Designing a nanobody against a putative transcriptional regulator from Mycobacterium kansasii

Our target is this putative regulator, with the sequence: MLRAPHTEEPTNWSRRYKANLEKLASGDVNKVAEVVRDLWRRDQERGLSAGEKRMLAKARQILVGELALAESTDDAKAETILDEVLAAAS

Our starting nanobody, numbered sequentially along its chain, is: QVQLVEYGGGSVQAGGYLRLSCVASGSFYALYSIGWYRQAPGKERELVASINPYGKTKYADSVKGRFTISRDNAKNTVYLQMNSLKPEDTAVYYCAAGLGLRYSYRYWGQGTQVTVSS

Computed backbone of the complex, before any changes:
Amino acid sequence: MLRAPHTEEPTNWSRRYKANLEKLASGDVNKVAEVVRDLWRRDQERGLSAGEKRMLAKARQILVGELALAESTDDAKAETILDEVLAAAS
Amino acid sequence: QVQLVEYGGGSVQAGGYLRLSCVASGSFYALYSIGWYRQAPGKERELVASINPYGKTKYADSVKGRFTISRDNAKNTVYLQMNSLKPEDTAVYYCAAGLGLRYSYRYWGQGTQVTVSS
Repeated sequence: MLRAPHTEEPTNWSRRYKANLEKLASGDVNKVAEVVRDLWRRDQERGLSAGEKRMLAKARQILVGELALAESTDDAKAETILDEVLAAAS
Repeated sequence: QVQLVEYGGGSVQAGGYLRLSCVASGSFYALYSIGWYRQAPGKERELVASINPYGKTKYADSVKGRFTISRDNAKNTVYLQMNSLKPEDTAVYYCAAGLGLRYSYRYWGQGTQVTVSS
């Protein structure tokens, strides 16, 4: 059973988790980017559940592959780009 | 992969206000930083304001306190509220998008004219 983060109501967490799953299943790279952006910020502020950490890792992997293709580069450089974008947010 | 369209330019008297909109479409919008640049005749294009994917902003010194950049991710739109306009603000204003400083802004709109009369 996935555990909700410390300060969030279980029903709210469940809806947010399901919404993120639907975004990842959508095939829409913008929705995958939303999941990565939003989970990364939540992790910085509150931390993520184990399930959310796995979701972020998968979403990041998908996004890196799509970004590498879009920028005509390899996965390593695309991951560096993504990390820089996320780090600049703090 | 990103298309940008500017709206809201026009002519106003000094001390007036305008609100520019930049509507974005395409892939990876959620990760892009969006900036407003301006170019007056005979001058180089300069950064006016930028906003990153999480809402962190930067401003040129010449516009601080007068201009506000904001972002509505649900509408894929970035706004530039321009208050207390001066004749020196007269320029073509461009919306630009990119993945941060390392990769320069890659995508540019066609620009919108702002004219401030004394």

Every structure and binding outcome here is computed, and none is measured.

We begin by evaluating Y29V with Y54W, and the predicted effect on binding is strongly favorable. In CDR1, binder position 29 keeps its backbone hydrogen bond to target Asn30. In CDR2, the old tyrosine lies against target Arg37, Arg41 and Ala89, while tryptophan also reaches Trp40, Val85 and Leu86. Its broader ring plausibly covers more hydrophobic surface, though this design alone cannot divide the credit. The pair becomes the working design.

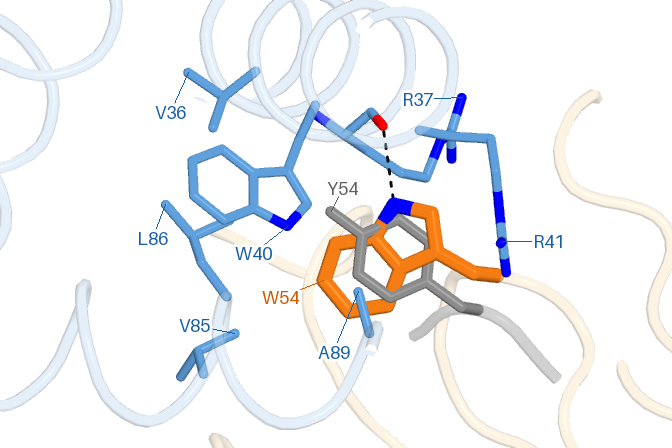
Y54W beside target Arg37, Trp40, Arg41, Val85 and Leu86, with the old side chain gray, the new one orange and target residues blue. Only one of the repeated predictions is pictured each time, with dashes for its possible hydrogen bonds; only those that persist from model to model count as bonds in the text.

With V29P, L31F, N52Q and R102M, predicted binding deteriorates sharply. No reliable complex emerges, so we know only what is at risk: hydrogen bonds from binder Val29 and Asn52, the fit of binder Leu31 against target Ala33, Arg37 and Val85, and a salt bridge from binder Arg102 to target Glu84. We keep the working design.

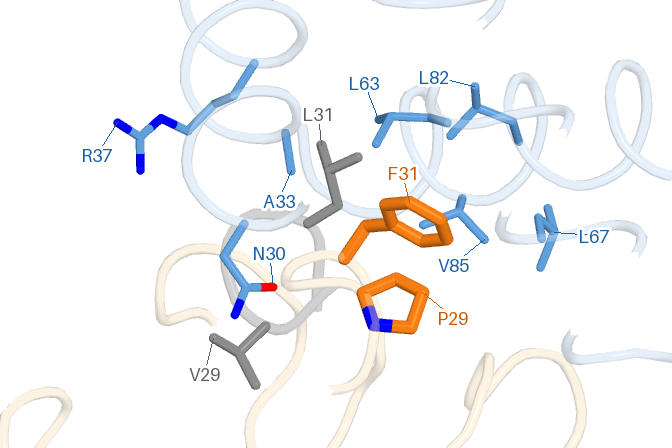
L31F and V29P near target Asn30, Ala33, Arg37 and Val85.

Now S27Y, F28T, L99G and G100K, and honestly, the prediction looks like a big step backward, with no dependable placement on the target. In the working design, binder Phe28 nestles among target Val29, Leu63, Glu66, Leu67 and Ala70, and CDR3's Leu99 rests on target Val85. Shrinking both could strip away hydrophobic contact, but the other swaps may matter too.

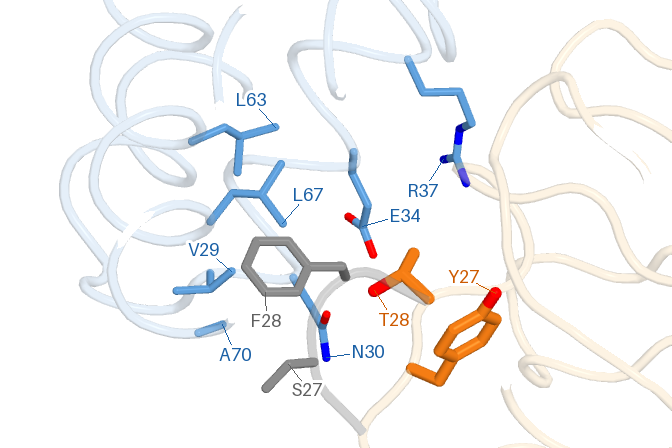
F28T and S27Y laid onto the earlier pose, near target Val29, Asn30, Leu63 and Leu67.

Should we make P53I in CDR2, recognition of the target is expected to deteriorate. Isoleucine keeps proline's contact with target Arg37 and adds Val85. However, binder Asn52 and Trp54 lose their hydrogen bonds to the backbone of target Ala88 and Arg37, respectively, with Trp54 bonding to Leu86 instead. The loop seems to settle less favorably in this setting, so proline stays for now.

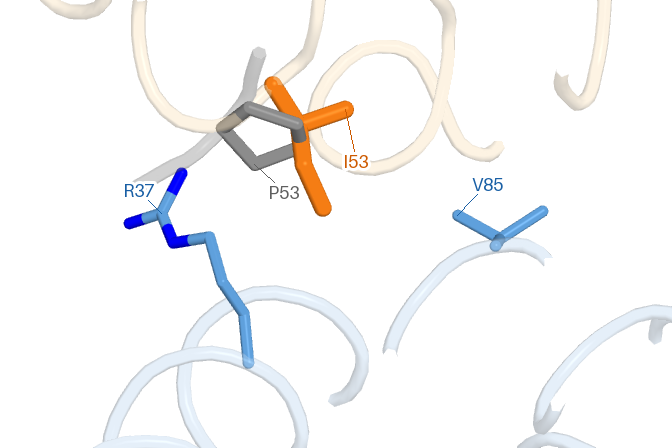
P53I with target Arg37 and Val85.

For W54F, the modelled binder is about on par with the working design. Phenylalanine gives up the hydrogen bonds at this position but still lies against target Arg37, Trp40, Arg41 and Leu86, and binder Ala30 and Asn73 pick up bonds to target Arg37. A nonpolar aromatic face may be the main requirement here. With no gain, we retain tryptophan.

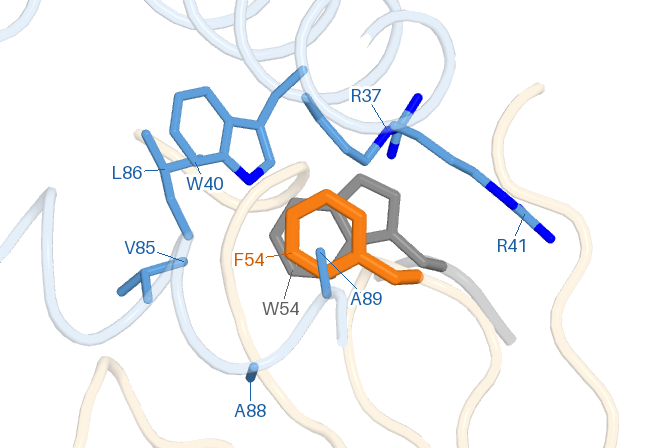
W54F among target Arg37, Trp40, Arg41, Leu86 and Ala88.

Carrying L31I and K56G, the predicted complex appears less stable. Binder Ile31 touches only target Ala33, where leucine also reaches Arg37 and Val85. In CDR2, Gly56 loses the lysine's hydrogen bond to the backbone of target Ser90, and binder Asn52 lets go of target Ala88. Either swap could be responsible, and we set both aside.

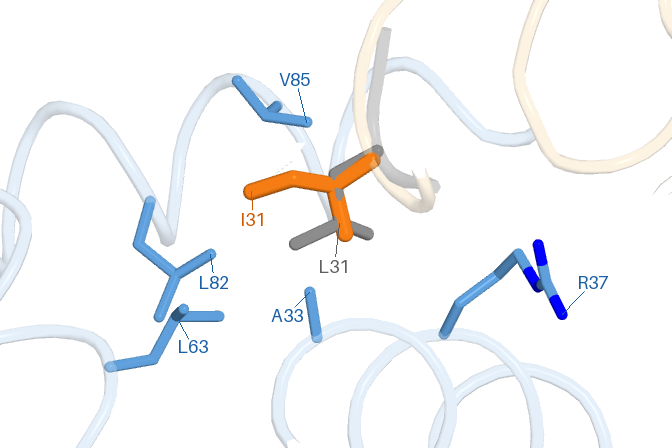
L31I near target Ala33, Arg37 and Val85.

We evaluate G26I, A30V, L31R and W54F together, and the computed call is strongly unfavorable. There is no trustworthy structure to inspect. Binder Ala30 normally sits against target Ala33 and Glu34, where valine might crowd, and Arg31 would bring a positive charge to a largely hydrophobic spot beside target Arg37. Both explanations remain guesses.

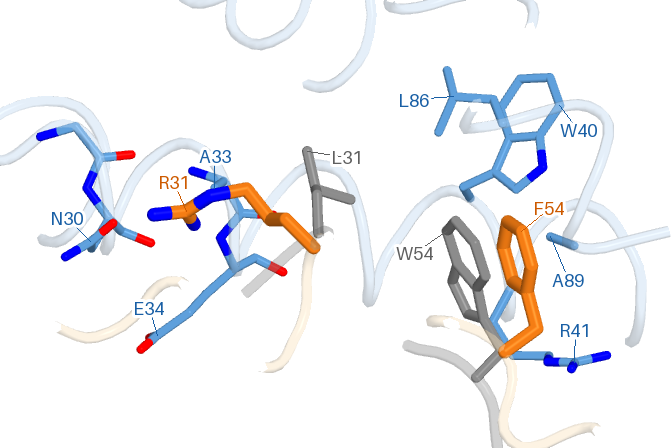
W54F and L31R laid onto the earlier pose, near target Ala33, Trp40, Arg41 and Leu86.

After G26M and L31F, predicted binding deteriorates. Binder Phe31 actually reaches further than leucine, adding target Val36, Leu63, Leu82 and Leu86. But position 26 loses its backbone bond to target Asn30, and binder Ala30 comes away from target Ala33 and Glu34. The larger side chains may displace CDR1, so touching more of the target need not help.

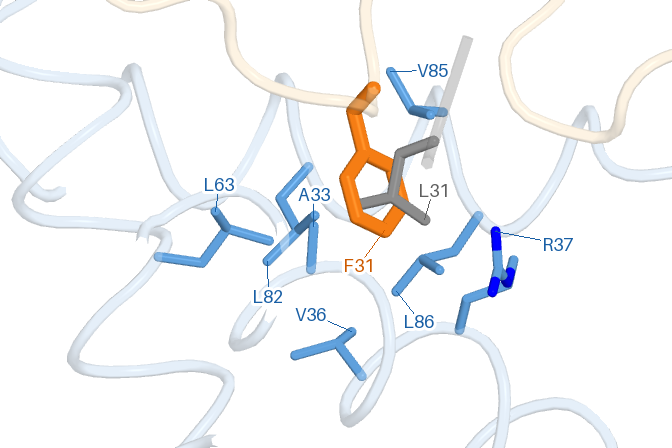
L31F among target Ala33, Val36, Arg37, Leu63, Leu82, Val85 and Leu86.

Next comes R102H in CDR3, which honestly looks like a wash in the prediction. The salt bridge to target Glu84 becomes a hydrogen bond, and binder Tyr103 gains contact with target Glu71. A full positive charge seems dispensable here, but arginine stays in the working design.

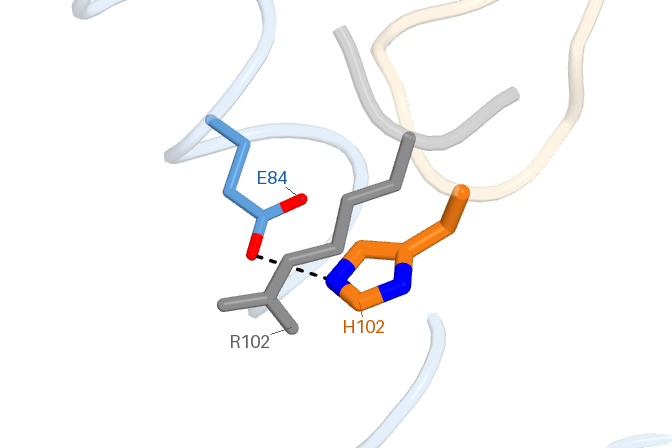
R102H with target Glu84.

Should F28L, L31Y, W54F and Y103F be made, recognition is predicted to deteriorate severely, leaving no credible binding arrangement. These swaps alter the hydrophobic contacts of binder Phe28, Leu31 and Trp54 all at once, along with Tyr103, which rests on target Ile81. W54F is tolerated alone, so suspicion falls on the others or on the combination.

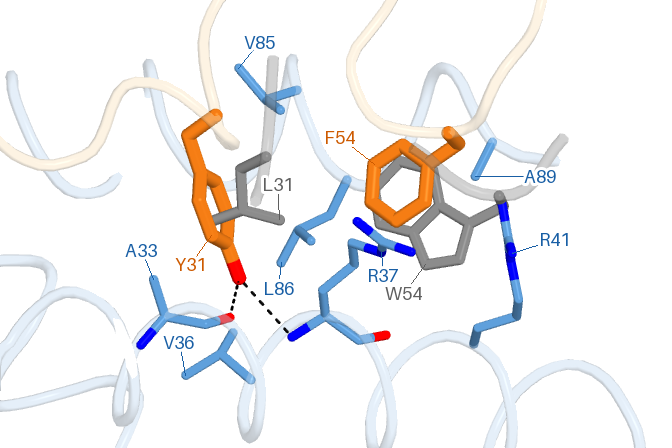
W54F and L31Y near target Ala33, Val36, Arg37, Arg41 and Leu86.

With W54Y, the modelled binder is likely looser than the working design. Restoring tyrosine preserves the hydrogen bonds to target Arg37 and Arg41 but loses contact with Trp40, Val85 and Leu86. This isolates a contribution from tryptophan to our opening gain. Since phenylalanine holds its own, tyrosine's hydroxyl may be what suits this hydrophobic patch poorly.

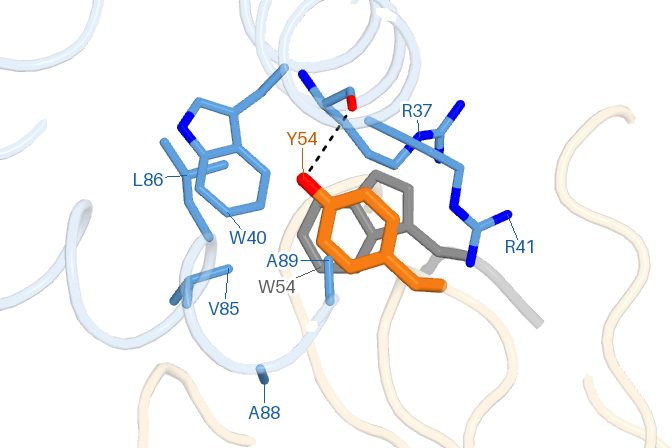
W54Y near target Arg37, Trp40, Arg41, Val85 and Leu86.

Carrying L31S and L99M, the computed complex appears far less stable, and its geometry is uncertain. Both of the binder's original leucines touch target Val85. Small, polar serine would cover little of that surface, which makes it the likelier culprit, though methionine is not tested separately.

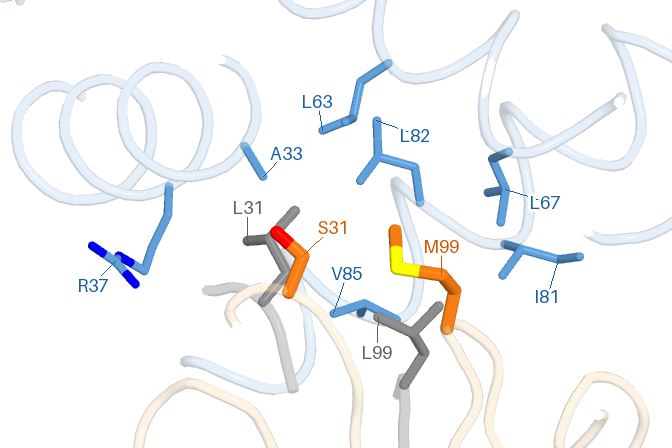
L31S and L99M near target Ala33, Arg37, Leu82 and Val85.

We evaluate Y103P in CDR3, and the predicted call is favorable. Proline makes no steady contact, giving up tyrosine's hold on target Ile81. At target Glu71, binder Tyr105 moves in while binder Arg106 loses its salt bridge. These contacts hardly explain the gain, though proline may stiffen the loop in a useful shape. Y103P joins the working design.

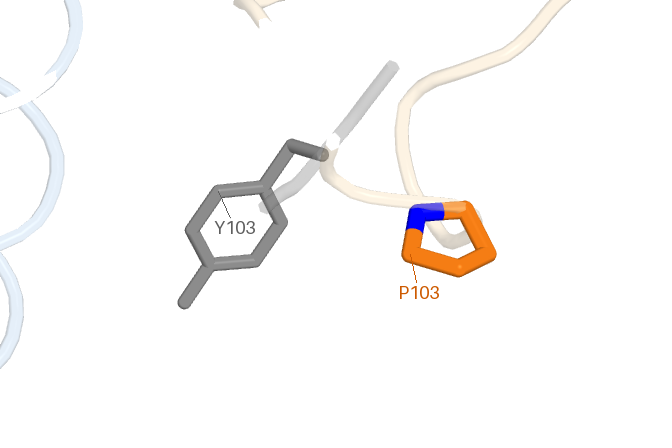
Y103P with the old binder laid onto the new pose, and no target residue close enough to draw.

After W54Q, predicted binding deteriorates drastically, and no convincing complex forms. Glutamine can make hydrogen bonds, but it has no ring to lay against target Arg37, Trp40, Arg41 and Leu86. Together with the phenylalanine and tyrosine results, this suggests that a broad nonpolar face matters most at binder position 54.

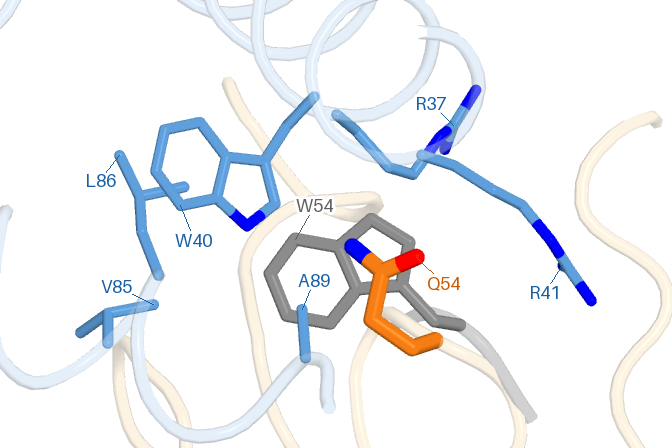
W54Q laid onto the earlier pose, near target Arg37, Trp40, Arg41 and Leu86.

Now take V29F, W54F, G100P and Y105K, which honestly look like a large predicted step backward. Binder Phe29 keeps its backbone bond to target Asn30, Pro100 meets target Val85, and Lys105 forms a salt bridge with target Glu71. Yet binder Leu31 and Pro53 slip off target Arg37, Asn52 loses its bond to target Ala88, and Phe54 lacks tryptophan's hydrogen bonds. The new contacts apparently cannot compensate, and no single swap can be blamed.

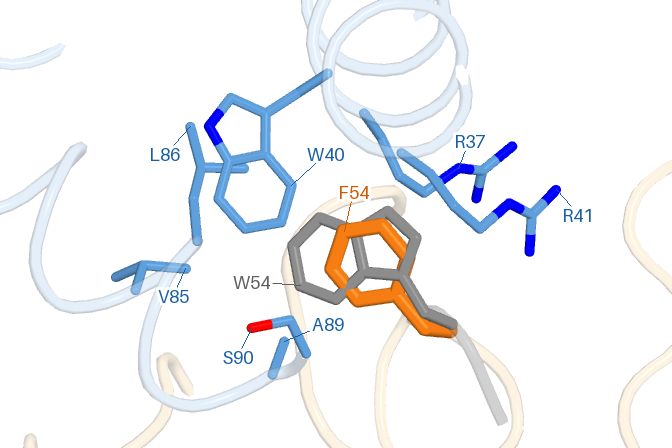
W54F near target Arg37, Trp40, Arg41, Leu86 and Ala89.

Should we pair W54F with S104G, recognition is expected to deteriorate. Binder position 104 has no lasting target contact either way, and Phe54 sits much as it does on its own. But the salt bridge from binder Arg102 to target Glu84 disappears, and binder Arg71 approaches the like-charged target Arg37. Glycine may loosen CDR3, although W54F is untested alone on this newer working design.

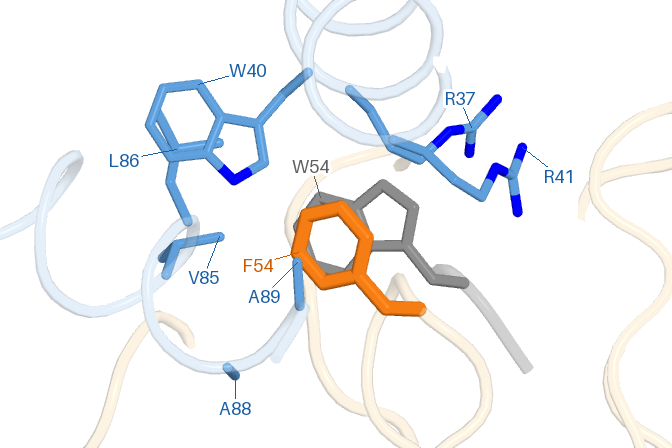
W54F among target Arg37, Trp40, Arg41, Leu86 and Ala88.

For S27Y with Y105V, the modelled binder is likely much looser. Binder Tyr27 gains contact with target Val29, while Val105 loses tyrosine's contact with target Glu71, which pairs with binder Arg106 again. The backbone bonds to target Asn30 shift from binder Val29 and Ala30 to Gly26, and binder Trp54 leaves target Trp40. The whole interface seems to shift, and we keep neither swap.

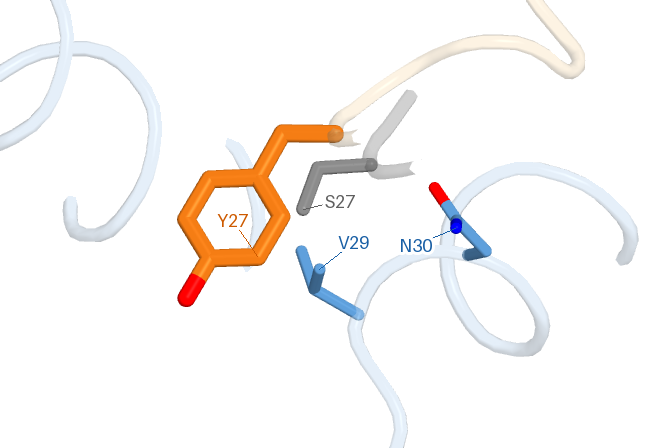
S27Y with target Val29 and Asn30.

Carrying S33D in CDR1, the predicted complex appears more stable. Neither serine nor aspartate holds steady contact with the target. Nearby, binder Ser27 now meets target Val29 and bonds backbone to backbone with Asn30, while binder Leu31 reaches target Val36. The benefit is presumably indirect, perhaps through loop shape. We add S33D to the working design.

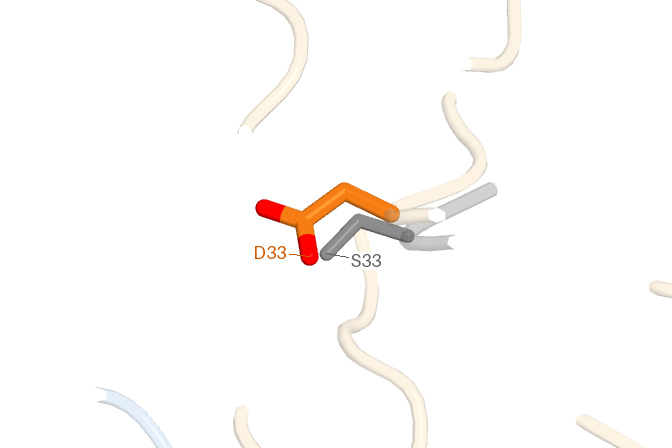
S33D, with no target residue close enough to draw.

We evaluate L31I, Y32S, P53I and K56G together, and the computed call is favorable. Binder Ile31 keeps target Ala33 and trades Val36 and Arg37 for Leu63, while Ile53 moves from target Arg37 to Val85 and Leu86. Binder Asn52 and Trp54 shift their hydrogen bonds to the backbone of target Ala89 and Leu86, respectively. Binder Ser32 and Gly56 make little or no contact. P53I alone and L31I with K56G are setbacks in the earlier setting, so their value seems to depend on their company, whether each other, Y32S, or the adopted Y103P and S33D. We keep all four.

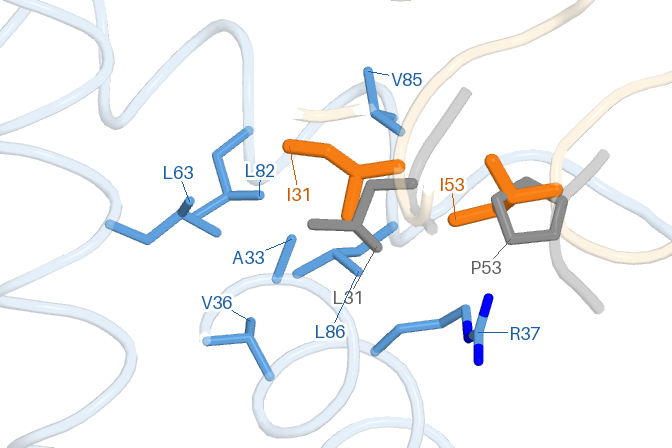
L31I and P53I near target Ala33, Arg37, Leu63, Val85 and Leu86.

That gives us our best design, predicted to bind far better than the start. It carries Y29V, L31I, Y32S, S33D, P53I, Y54W, K56G and Y103P, and its sequence is: QVQLVEYGGGSVQAGGYLRLSCVASGSFVAISDIGWYRQAPGKERELVASINIWGGTKYADSVKGRFTISRDNAKNTVYLQMNSLKPEDTAVYYCAAGLGLRPSYRYWGQGTQVTVSS

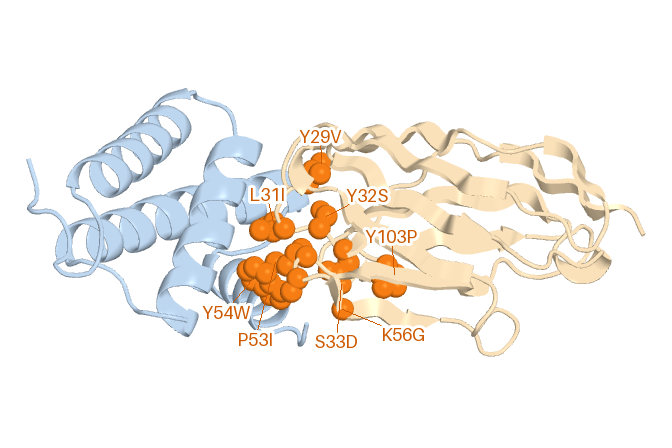
The whole final complex, with the target pale blue, the binder pale orange and side chains that differ from the start as orange spheres.

So what does this target want? The predictions most clearly favor a large, nonpolar aromatic at binder position 54, against target Arg37, Trp40, Arg41 and Leu86. Tryptophan serves well and phenylalanine can match it, while tyrosine is poorer and glutamine far poorer.

In CDR1, the favored designs keep Phe28 against the target's Val29, Leu63 and Leu67, a small Ala30, leucine or isoleucine at 31 beside target Ala33, and backbone bonds to target Asn30. In CDR3, they keep Leu99 near target Ile81 or Val85, a hydrogen-bonding or positive side chain at 102 for target Glu84, and, in the later designs, Tyr105 against target Glu71. Most of these preferences come from combined swaps and are less certain. The predictions also favor Pro103 and Asp33, which seem to work indirectly, and Ile53 only in the right company.

What they discourage is a polar or charged residue at 31, losing the ring at 28, and adding bulk at the start of CDR1, each seen only alongside other swaps. Above all, they favor loops that sit well together, since a side chain that gains contacts can cost its neighbors theirs.